A glutamate on one strand of the target, a NUMOD4 domain-containing protein, was held in the starting model by both chains of an antibody Fv: the heavy chain (HC) offered it backbone hydrogen bonds, and the light chain (LC) an arginine. All structures and outcomes described here came from computation, and none was measured at the bench.

Target sequence: MIEEWKDIKGYEGLYQVSNLGRVKSKYRKSERILKPVKAIDIANGEWNEYRSIRECARQLSLNHGNISNCLQGRCKQVGGYVFKYAN

Starting antibody, numbered sequentially along each chain: VH: EVQLVESGGGLVKPGGSLRLSCAASGFTVSDNAMHWVRQAPGKGLEWVSSIYPILNAIYYADSVKGRFTISRDNSGNSLFLQMNSLRVEDTAVYYCARSYTGYGSPNSARDFENWGQGTLVTVSS VL: QSVLTQTPSASGTPGQRVTISCSGSRSNIGRSRVYWFQQFPGAAPQLLIYRNDKRLSGVPARFSGSKSDTSASLAISGLRSEDEAHYYCAARDRSTLLYVFGGGTKVTVL

A model of the two together, with the target as the first chain:
Amino acid sequence: MIEEWKDIKGYEGLYQVSNLGRVKSKYRKSERILKPVKAIDIANGEWNEYRSIRECARQLSLNHGNISNCLQGRCKQVGGYVFKYAN
Amino acid sequence: EVQLVESGGGLVKPGGSLRLSCAASGFTVSDNAMHWVRQAPGKGLEWVSSIYPILNAIYYADSVKGRFTISRDNSGNSLFLQMNSLRVEDTAVYYCARSYTGYGSPNSARDFENWGQGTLVTVSS
Amino acid sequence: QSVLTQTPSASGTPGQRVTISCSGSRSNIGRSRVYWFQQFPGAAPQLLIYRNDKRLSGVPARFSGSKSDTSASLAISGLRSEDEAHYYCAARDRSTLLYVFGGGTKVTVL
């Protein structure tokens, strides 16, 4: 199966989605496939999944660089959440 | 059925120490957020400390930080509060409380769902 | 130490509606869920409302919670004599990760 990419409506030239369910950014000079992020509340284990680090940061009112550091193992938690890449 | 039973309260002089215990049944202490909440005579509720299941993260109210230590014993299914350098303003009924956790289920947690009966700590000269 | 601000007392006659306010900040009520507790004299607190407006199982439908911006409210419609108690709000502060309770509201049924 050949992966095919289409523009996301309202974000033409910025984001595309594939027929395999992946999203890539054309925001910078290189294309990047966005990795979903899971945020898990340390107090209760409740979790939510977000399309990207930036979306996670926006929804949780956190700094996306701090989330990235946590995903890389440089800190244990940010804002009371632990983070994993989904899938 | 969830039950929480506090013990270890009593009369102590300022500067003294006490260790509170909370025996739990009907759930596993290590799988749940556990809390100490206190209430001075005739006053409102004051959060004291929590221990969380993830990362074993521990938090204290500023008023007790450095003097109180929360801990748990998973084999005995119990929560503890070691209270050192006690002050008159620490006089209160101390409650053990449990938050129901919703592992794997968004929006299912219920913080402070279960409470013990409380144990009285009196700090007086 | 942060404390959520509640009015100290509220009263009504049987059948009336009573509303209890709880005022906090952007970092606590504004960014986290509000809990409400009922406490009868000589007893431990009991959870009444969680996640701003959800009643715990067994809580009568006349109790309702709401939240707007940095404030929360508990309403008791159709007030009954058994509702006479102290009521507390609570929230977690997302910047410090500490819990804060309100000062409490004594509800008196006249």
């Amino acid at each position: 199966m050949i992966e095919e990419w289409k523009d996301i409506k309202g974000y033409e030239g910025l984001y595309q989605v594939s027929n395999l369910g992946r999203v890539k950014s054309k925001y910078r000079k290189s294309e990047r496939i966005l990795k979903p992020v899971k945020a898990i509340d340390i107090a209760n284990g409740e979790w939510n999944e977000y399309r990207s680090i930036r979306e996670c940061a926006r929804q949780l009112s956190l700094n996306h660089g701090n989330i990235s550091n946590c995903l890389q193992g440089r800190c244990k938690q940010v804002g009371g959440y632990v983070f994993k890449y989904a899938n | 059925e969830v039950q929480l039973v506090e013990s270890g309260g009593g009369l102590v002089k300022p500067g003294g120490s006490l260790r509170l215990s909370c025996a739990a049944s009907g759930f596993t202490v290590s799988d749940n957020a556990m809390h100490w909440v206190r209430q001075a005579p005739g006053k409102g509720l004051e959060w004291v400390s929590s221990i969380y299941p993830i990362l074993n993260a521990i938090y204290y109210a500023d008023s007790v930080k450095g003097r109180f230590t929360i801990s748990r014993d998973n084999s005995g299914n119990s929560l503890f509060l070691q209270m050192n350098s006690l002050r008159v303003e620490d006089t209160a009924v101390y409650y053990c409380a449990r938050s129901y956790t919703g592992y794997g289920s968004p929006n299912s947690a219920r913080d402070f769902e279960n409470w013990g009966q409380g144990t009285l700590v009196t700090v007086s000269s | 130490q942060s404390v959520l601000t509640q009015t100290p007392s509220a009263s009504g006659t049987p059948g009336q509606r009573v509303t209890i306010s709880c005022s906090g900040s952007r970092s606590n009520i504004g960014r986290s869920r509000v809990y409400w507790f009922q406490q009868f004299p000589g007893a431990a607190p009991q959870l009444l409302i969680y996640r701003n407006d959800k009643r715990l199982s067994g809580v009568p439908a006349r109790f309702s919670g709401s939240k707007s911006d940095t404030s929360a409210s508990l309403a008791i419609s159709g007030l009954r004599s058994e509702d006479e108690a102290h009521y507390y709000c609570a929230a977690r502060d997302r910047s410090t990760l500490l819990y804060v309770f309100g000062g409490g509201t004594k509800v008196t049924v006249l």

That glutamate, target E46, accepted hydrogen bonds from the backbone of HC N107, S108 and A109 and paired with LC R33. LC R92 and R94 formed salt bridges with target D41. Between the two acids ran the target's I42–G45 loop, flanked by CDR-H2 and CDR-H3, and CDR-H2 also reached target K76, Q77 and V82. A script chose the substitutions, and each mutant was built on the running best and compared with it.

## Mutant 1: HC T101F and G102S

In CDR-H3, HC T101 rested against target N44, which HC G102 only grazed. Substituting both was predicted to strengthen binding, and the pair was carried forward. F101 covered target A43, N44 and G45, while S102 made a backbone-to-backbone hydrogen bond with N44. A broad ring plausibly suits a loop whose small residues leave its backbone exposed, though this mutant could not separate the two substitutions.

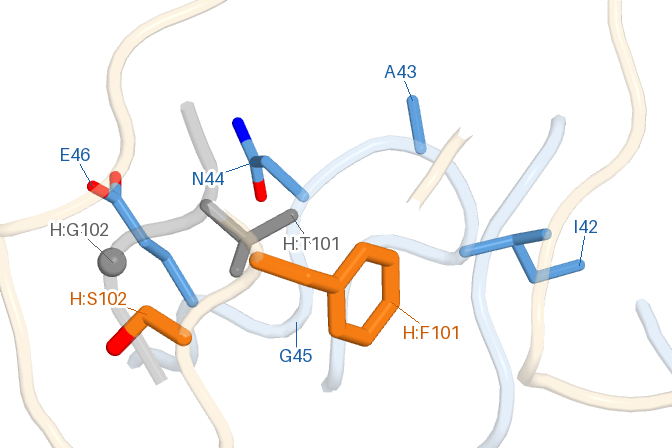
HC T101F and G102S beside target I42–E46, with old side chains in gray, new ones in orange and target residues in blue. Here and below, any dashes link polar atoms that lie close in one sampled model; some don't hold up in repeat predictions, and the text doesn't count them.

## Mutant 2: HC A33N and Y103W

HC A33, in CDR-H1, lay at the edge of target A43, and HC Y103 brushed target G45. Predicted affinity fell sharply. N33 hydrogen-bonded to the A43 backbone, but W103 found no stable partner. HC S102 also lost its backbone bond to target N44, and HC I54 left target V82. Either larger side chain may have nudged the loops out of place.

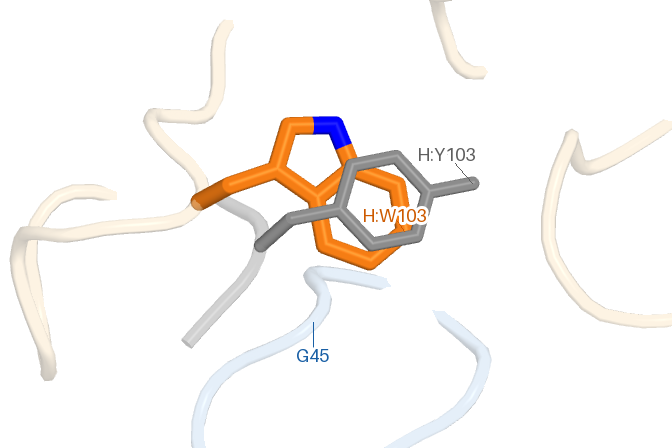
HC Y103W shown with target G45.

## Mutant 3: HC A57F and D111G

HC A57, in CDR-H2, scarcely reached target I42, and HC D111, in CDR-H3, was similarly marginal at target N44. This mutant ranked higher and became the running best. F57 spread across target I42, K76, Q77 and V82, taking over some contacts from HC L55, while G111 had no lasting contact. The ring probably buried the hydrophobic side chains and the aliphatic stems of the polar ones. Removing an acid from a binder facing D41 and E46 may also have contributed.

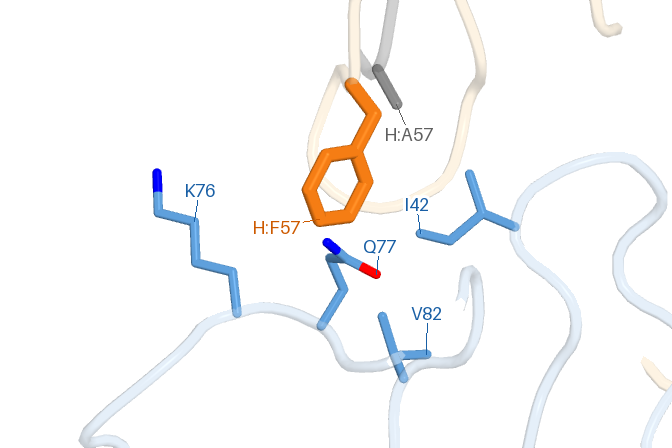
HC A57F with target I42, K76, Q77 and V82.

## Mutant 4: HC N107Y

HC N107 bonded to target E46 through its backbone. The substitution was predicted to be harmless but brought no gain, so it was not kept. Y107 made the same bond, suggesting that the loop could accommodate a ring here without putting it to use.

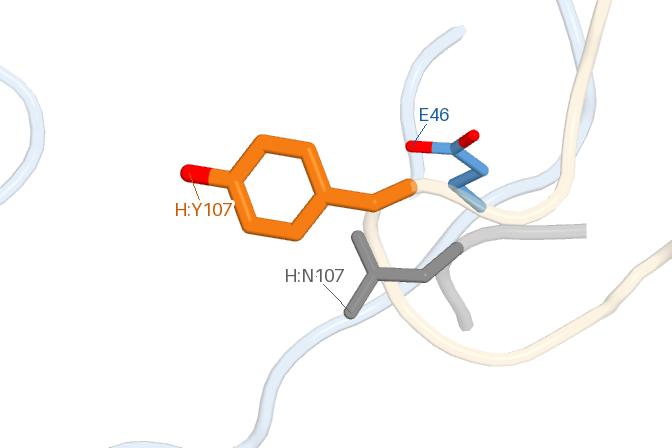
HC N107Y next to target E46.

## Mutant 5: HC F101S and LC R94Y

HC F101 lay along target I42–G45. LC R94, in CDR-L3, formed a salt bridge with target D41 and both leaned on and hydrogen-bonded to target Y81. Together the substitutions were predicted to weaken binding greatly. S101 retained only a glancing contact with A43. Y94 still met D41 and Y81, but offered the acid a neutral hydrogen bond in place of a charge. Lost loop coverage, the lost salt bridge or both could explain the drop.

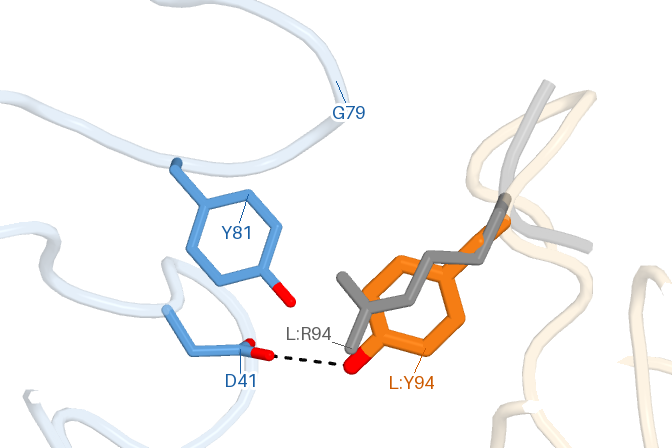
LC R94Y with target D41, G79 and Y81.

## Mutant 6: HC S105T and LC R31S

Both residues were peripheral: HC S105 skimmed target E46 and W47, and LC R31 skimmed target S61. Predicted affinity stayed about level, and the running best stood. T105 remained at the fringe of E46, and S31 lost touch with the target. Neither original side chain seemed to bear much load.

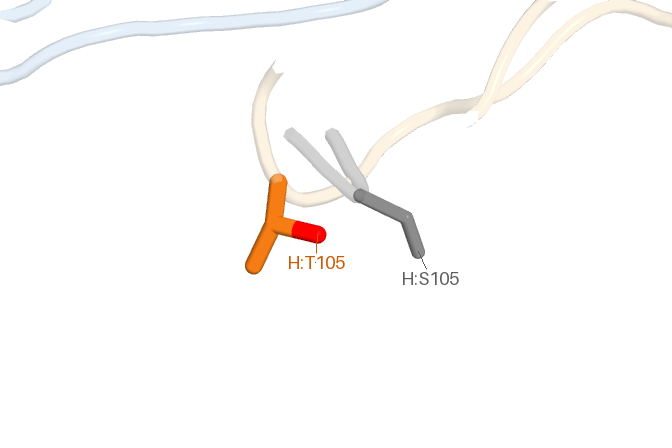
HC S105T, with no target residue near enough to be drawn.

## Mutant 7: HC F101M and LC Y99H

HC F101 covered the target's I42–G45 loop, whereas LC Y99 only just met target A43. The mutant ranked about the same and was set aside. M101 held A43 and N44, H99 made no persistent contact, and HC Y103 settled against target G45. Methionine's long, nonpolar side chain apparently could stand in for the ring.

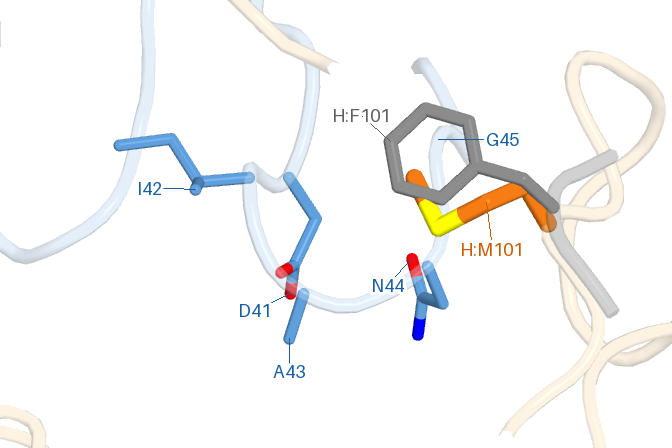
HC F101M alongside target D41–G45.

## Mutant 8: HC Y52V and G104N

HC Y52, in CDR-H2, sat against target I42 and A43, and HC G104 passed lightly over target G45, E46 and W47. The pair was predicted to be very harmful. N104 gained a backbone-to-backbone bond with W47, but V52 reached only I42. HC F57 also lost target V82, and HC F101 lost I42. The tyrosine may have supported these neighboring rings, or CDR-H3 may have needed the flexibility of glycine.

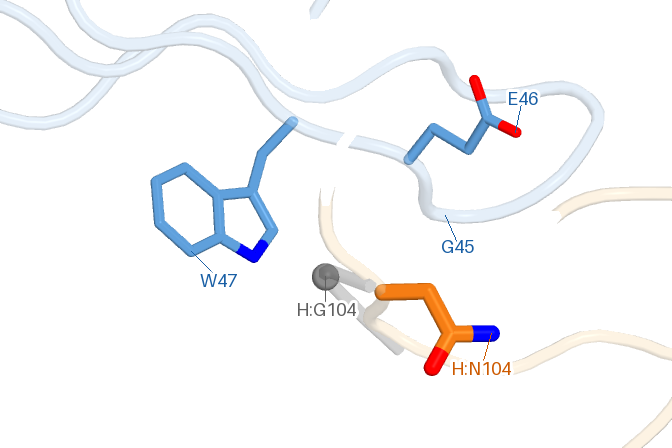
HC G104N with target G45, E46 and W47.

## Mutant 9: HC F57N and S108I

HC F57 spanned target I42, K76, Q77 and V82, while HC S108 gave a backbone hydrogen bond to target E46. Predicted affinity dropped steeply. I108 preserved that bond, but N57 touched only I42, and HC I54 slipped off V82. A small polar amide was probably poor cover for this largely nonpolar patch, although a cost from the isoleucine could not be excluded.

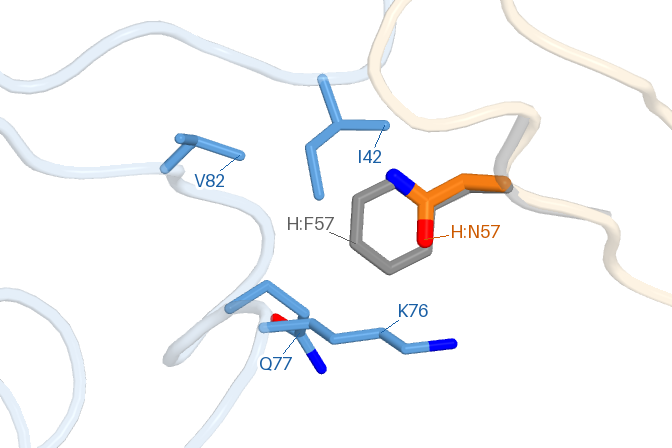
HC F57N facing target I42, K76, Q77 and V82.

## Mutant 10: HC F57L

Here HC F57, lying between target I42 and the K76, Q77 and V82 cluster, was substituted alone. The mutant ranked lower. Like asparagine, leucine kept only I42. Hydrophobicity was therefore not enough, and the patch seemed to need the ring's reach and flat face.

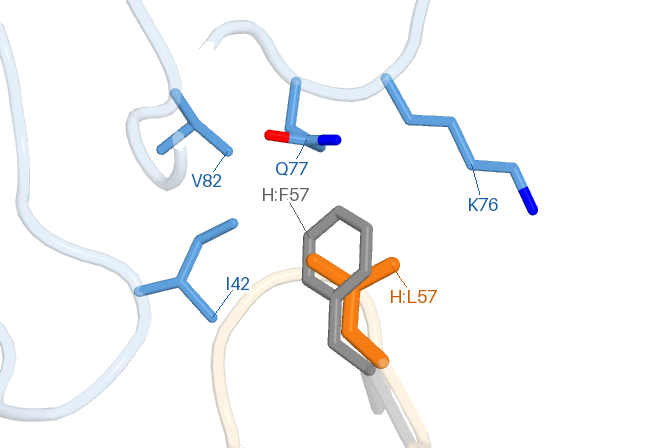
HC F57L with target I42, K76, Q77 and V82.

## Mutant 11: HC S102G and LC R33K

HC S102 hydrogen-bonded to the backbone of target N44, and LC R33, in CDR-L1, formed a salt bridge with target E46. Predicted binding changed little, and the mutant was not adopted. G102 kept a backbone bond with N44, but K33 no longer held E46, perhaps because lysine is shorter and lacks arginine's forked head. Either both substitutions were minor or their effects cancelled.

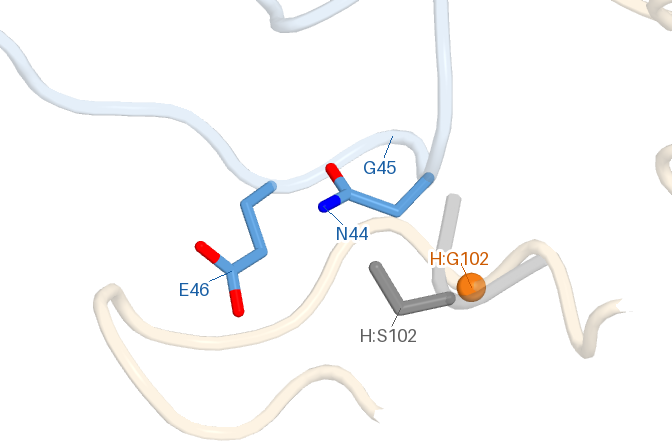
HC S102G near target N44, G45 and E46.

## Mutant 12: HC Y52T and N107T

HC Y52 contacted target I42 and A43, and the backbone of HC N107 bonded to target E46. This mutant ranked far lower. The prediction did not settle on a reliable binding arrangement, so no new contacts could be read. It was the second large loss involving a smaller residue at HC 52, which cast suspicion on removing the tyrosine, though both mutants carried another substitution.

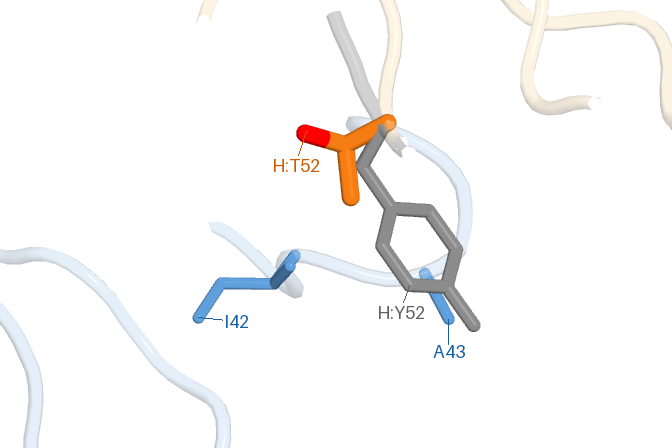
HC Y52T with target I42 and A43, the mutant overlaid on the earlier design's pose.

## Mutant 13: HC Y59S

HC Y59, in CDR-H2, had only faint contact with target I42 and Q77. Shortening it was predicted to be harmless, and the running best was retained. S59 stood clear of the target. HC L55 picked up target K76, Q77 and V82 as HC F57 released K76 and V82, so the neighbors seemed able to share out the patch.

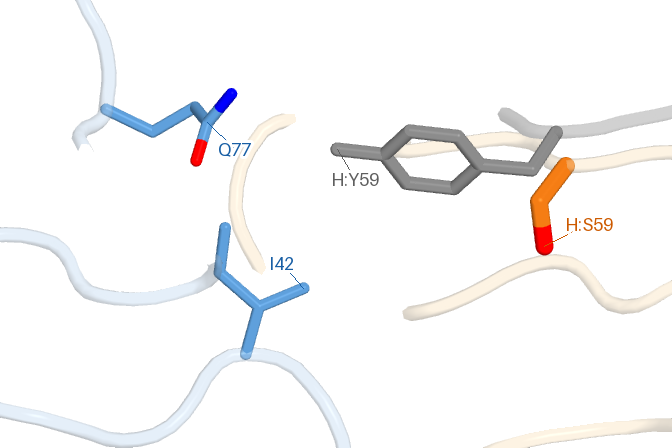
HC Y59S with target I42 and Q77.

## Mutant 14: HC F101T and A109Y

HC F101 lay over target I42–G45. HC A109 nestled against target N44 and E46 and bonded to E46 through its backbone. The combination was predicted to weaken binding severely. T101 hydrogen-bonded to the N44 backbone but lost the ring's broad contact, and Y109 met A43 and N44 instead of E46. The backbone bonds from HC 109 and S108 to E46 disappeared, as did that from HC S102 to N44. Tyrosine may have been too bulky for the turn cradling the glutamate, adding to any cost of losing F101.

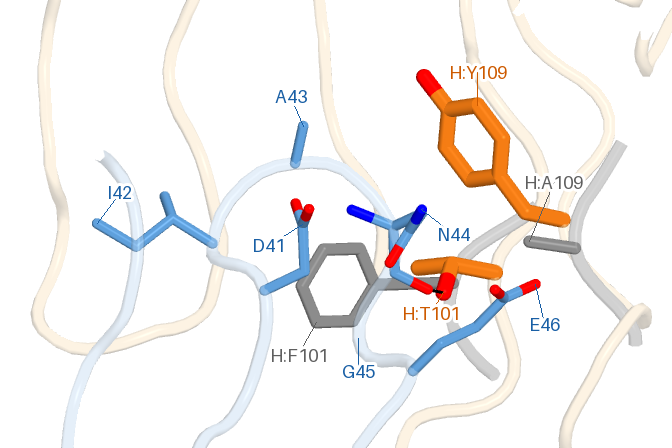
HC F101T and A109Y beside target D41–E46.

## Mutant 15: HC I54L and N107D

HC I54, in CDR-H2, pressed against target V82, and HC N107 supplied a backbone bond to target E46. Predicted affinity fell. L54 extended its contacts to target I40 and I42, but D107 lost the bond that asparagine and tyrosine had both made. Repulsion between the new carboxylate and E46 was a likely cause, though the leucine was not tested alone.

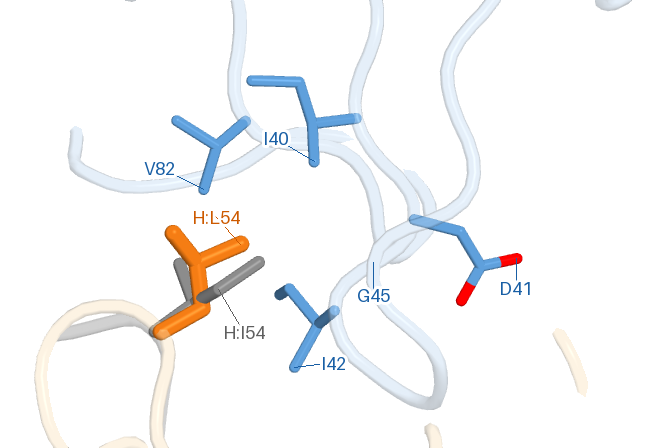
HC I54L with target I40, D41, I42, G45 and V82.

## Mutant 16: HC S102G

This substitution by itself restored the starting glycine, replacing a serine that hydrogen-bonded to the backbone of target N44. It was predicted to be helpful and was kept. G102 only grazed N44, and HC Y103 gained target G45 while HC F101 lost target I42. These contacts did not clearly explain the gain, though glycine may have let CDR-H3 relax. In hindsight, T101F probably drove the improvement in mutant 1, and LC R33K may have masked a benefit in mutant 11.

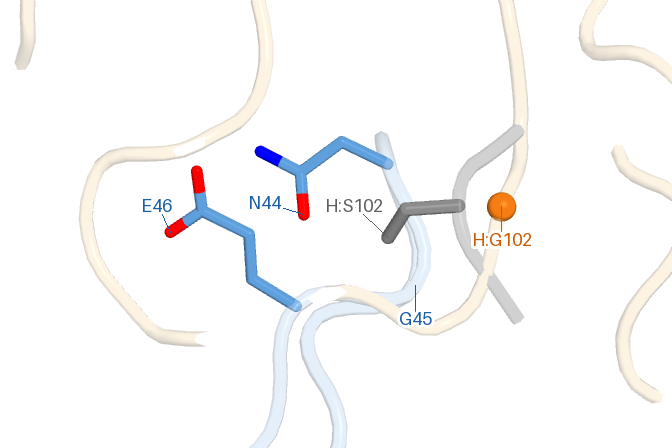
HC S102G shown with target N44, G45 and E46.

## The overall best design

Mutant 16 was the best overall and ranked far higher than the start, with a moderately confident predicted interface. It differed from the start by HC A57F, T101F and D111G.

Final sequence: VH: EVQLVESGGGLVKPGGSLRLSCAASGFTVSDNAMHWVRQAPGKGLEWVSSIYPILNFIYYADSVKGRFTISRDNSGNSLFLQMNSLRVEDTAVYYCARSYFGYGSPNSARGFENWGQGTLVTVSS VL: QSVLTQTPSASGTPGQRVTISCSGSRSNIGRSRVYWFQQFPGAAPQLLIYRNDKRLSGVPARFSGSKSDTSASLAISGLRSEDEAHYYCAARDRSTLLYVFGGGTKVTVL

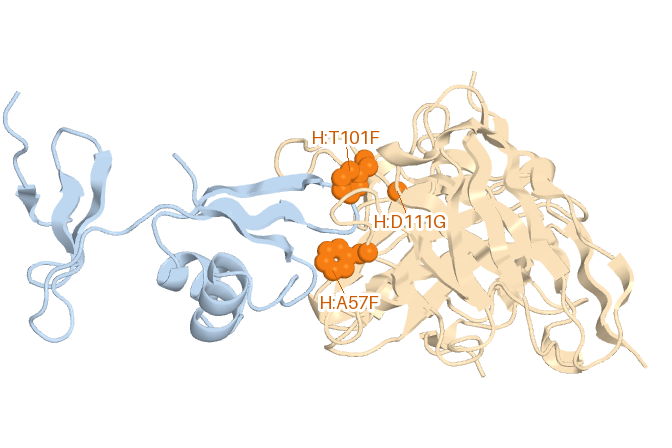
The final complex, with the target in pale blue, the binder in pale orange and side chains that differ from the start as orange spheres.

## What the target wanted

The predictions favored broad nonpolar cover in two places. The patch of target I42, K76, Q77 and V82 preferred phenylalanine to leucine at HC 57, with HC I54 and L55 alongside. The target's A43–G45 stretch suited a large hydrophobic residue at HC 101, either phenylalanine or, apparently, methionine. Keeping HC Y52 against I42 and A43 also looked important, although no mutant isolated it.

At the target's acids, the favored design kept LC R92 and R94 on D41, and LC R33 and the HC 107–109 backbone on E46. It had glycine at HC 102, and its final model placed HC Y103 and G104 in backbone bonds with target W47. HC 59 tolerated change, as HC 105, LC 31 and LC 99 appeared to.

Mostly on the evidence of paired substitutions, the predictions argued against small residues at HC 52, 57 or 101, an acid at HC 107, bulk at HC 109 and loss of LC R94. Several mutants gained a hydrogen bond and still ranked far lower, so a new contact was no reason to give up the existing fit.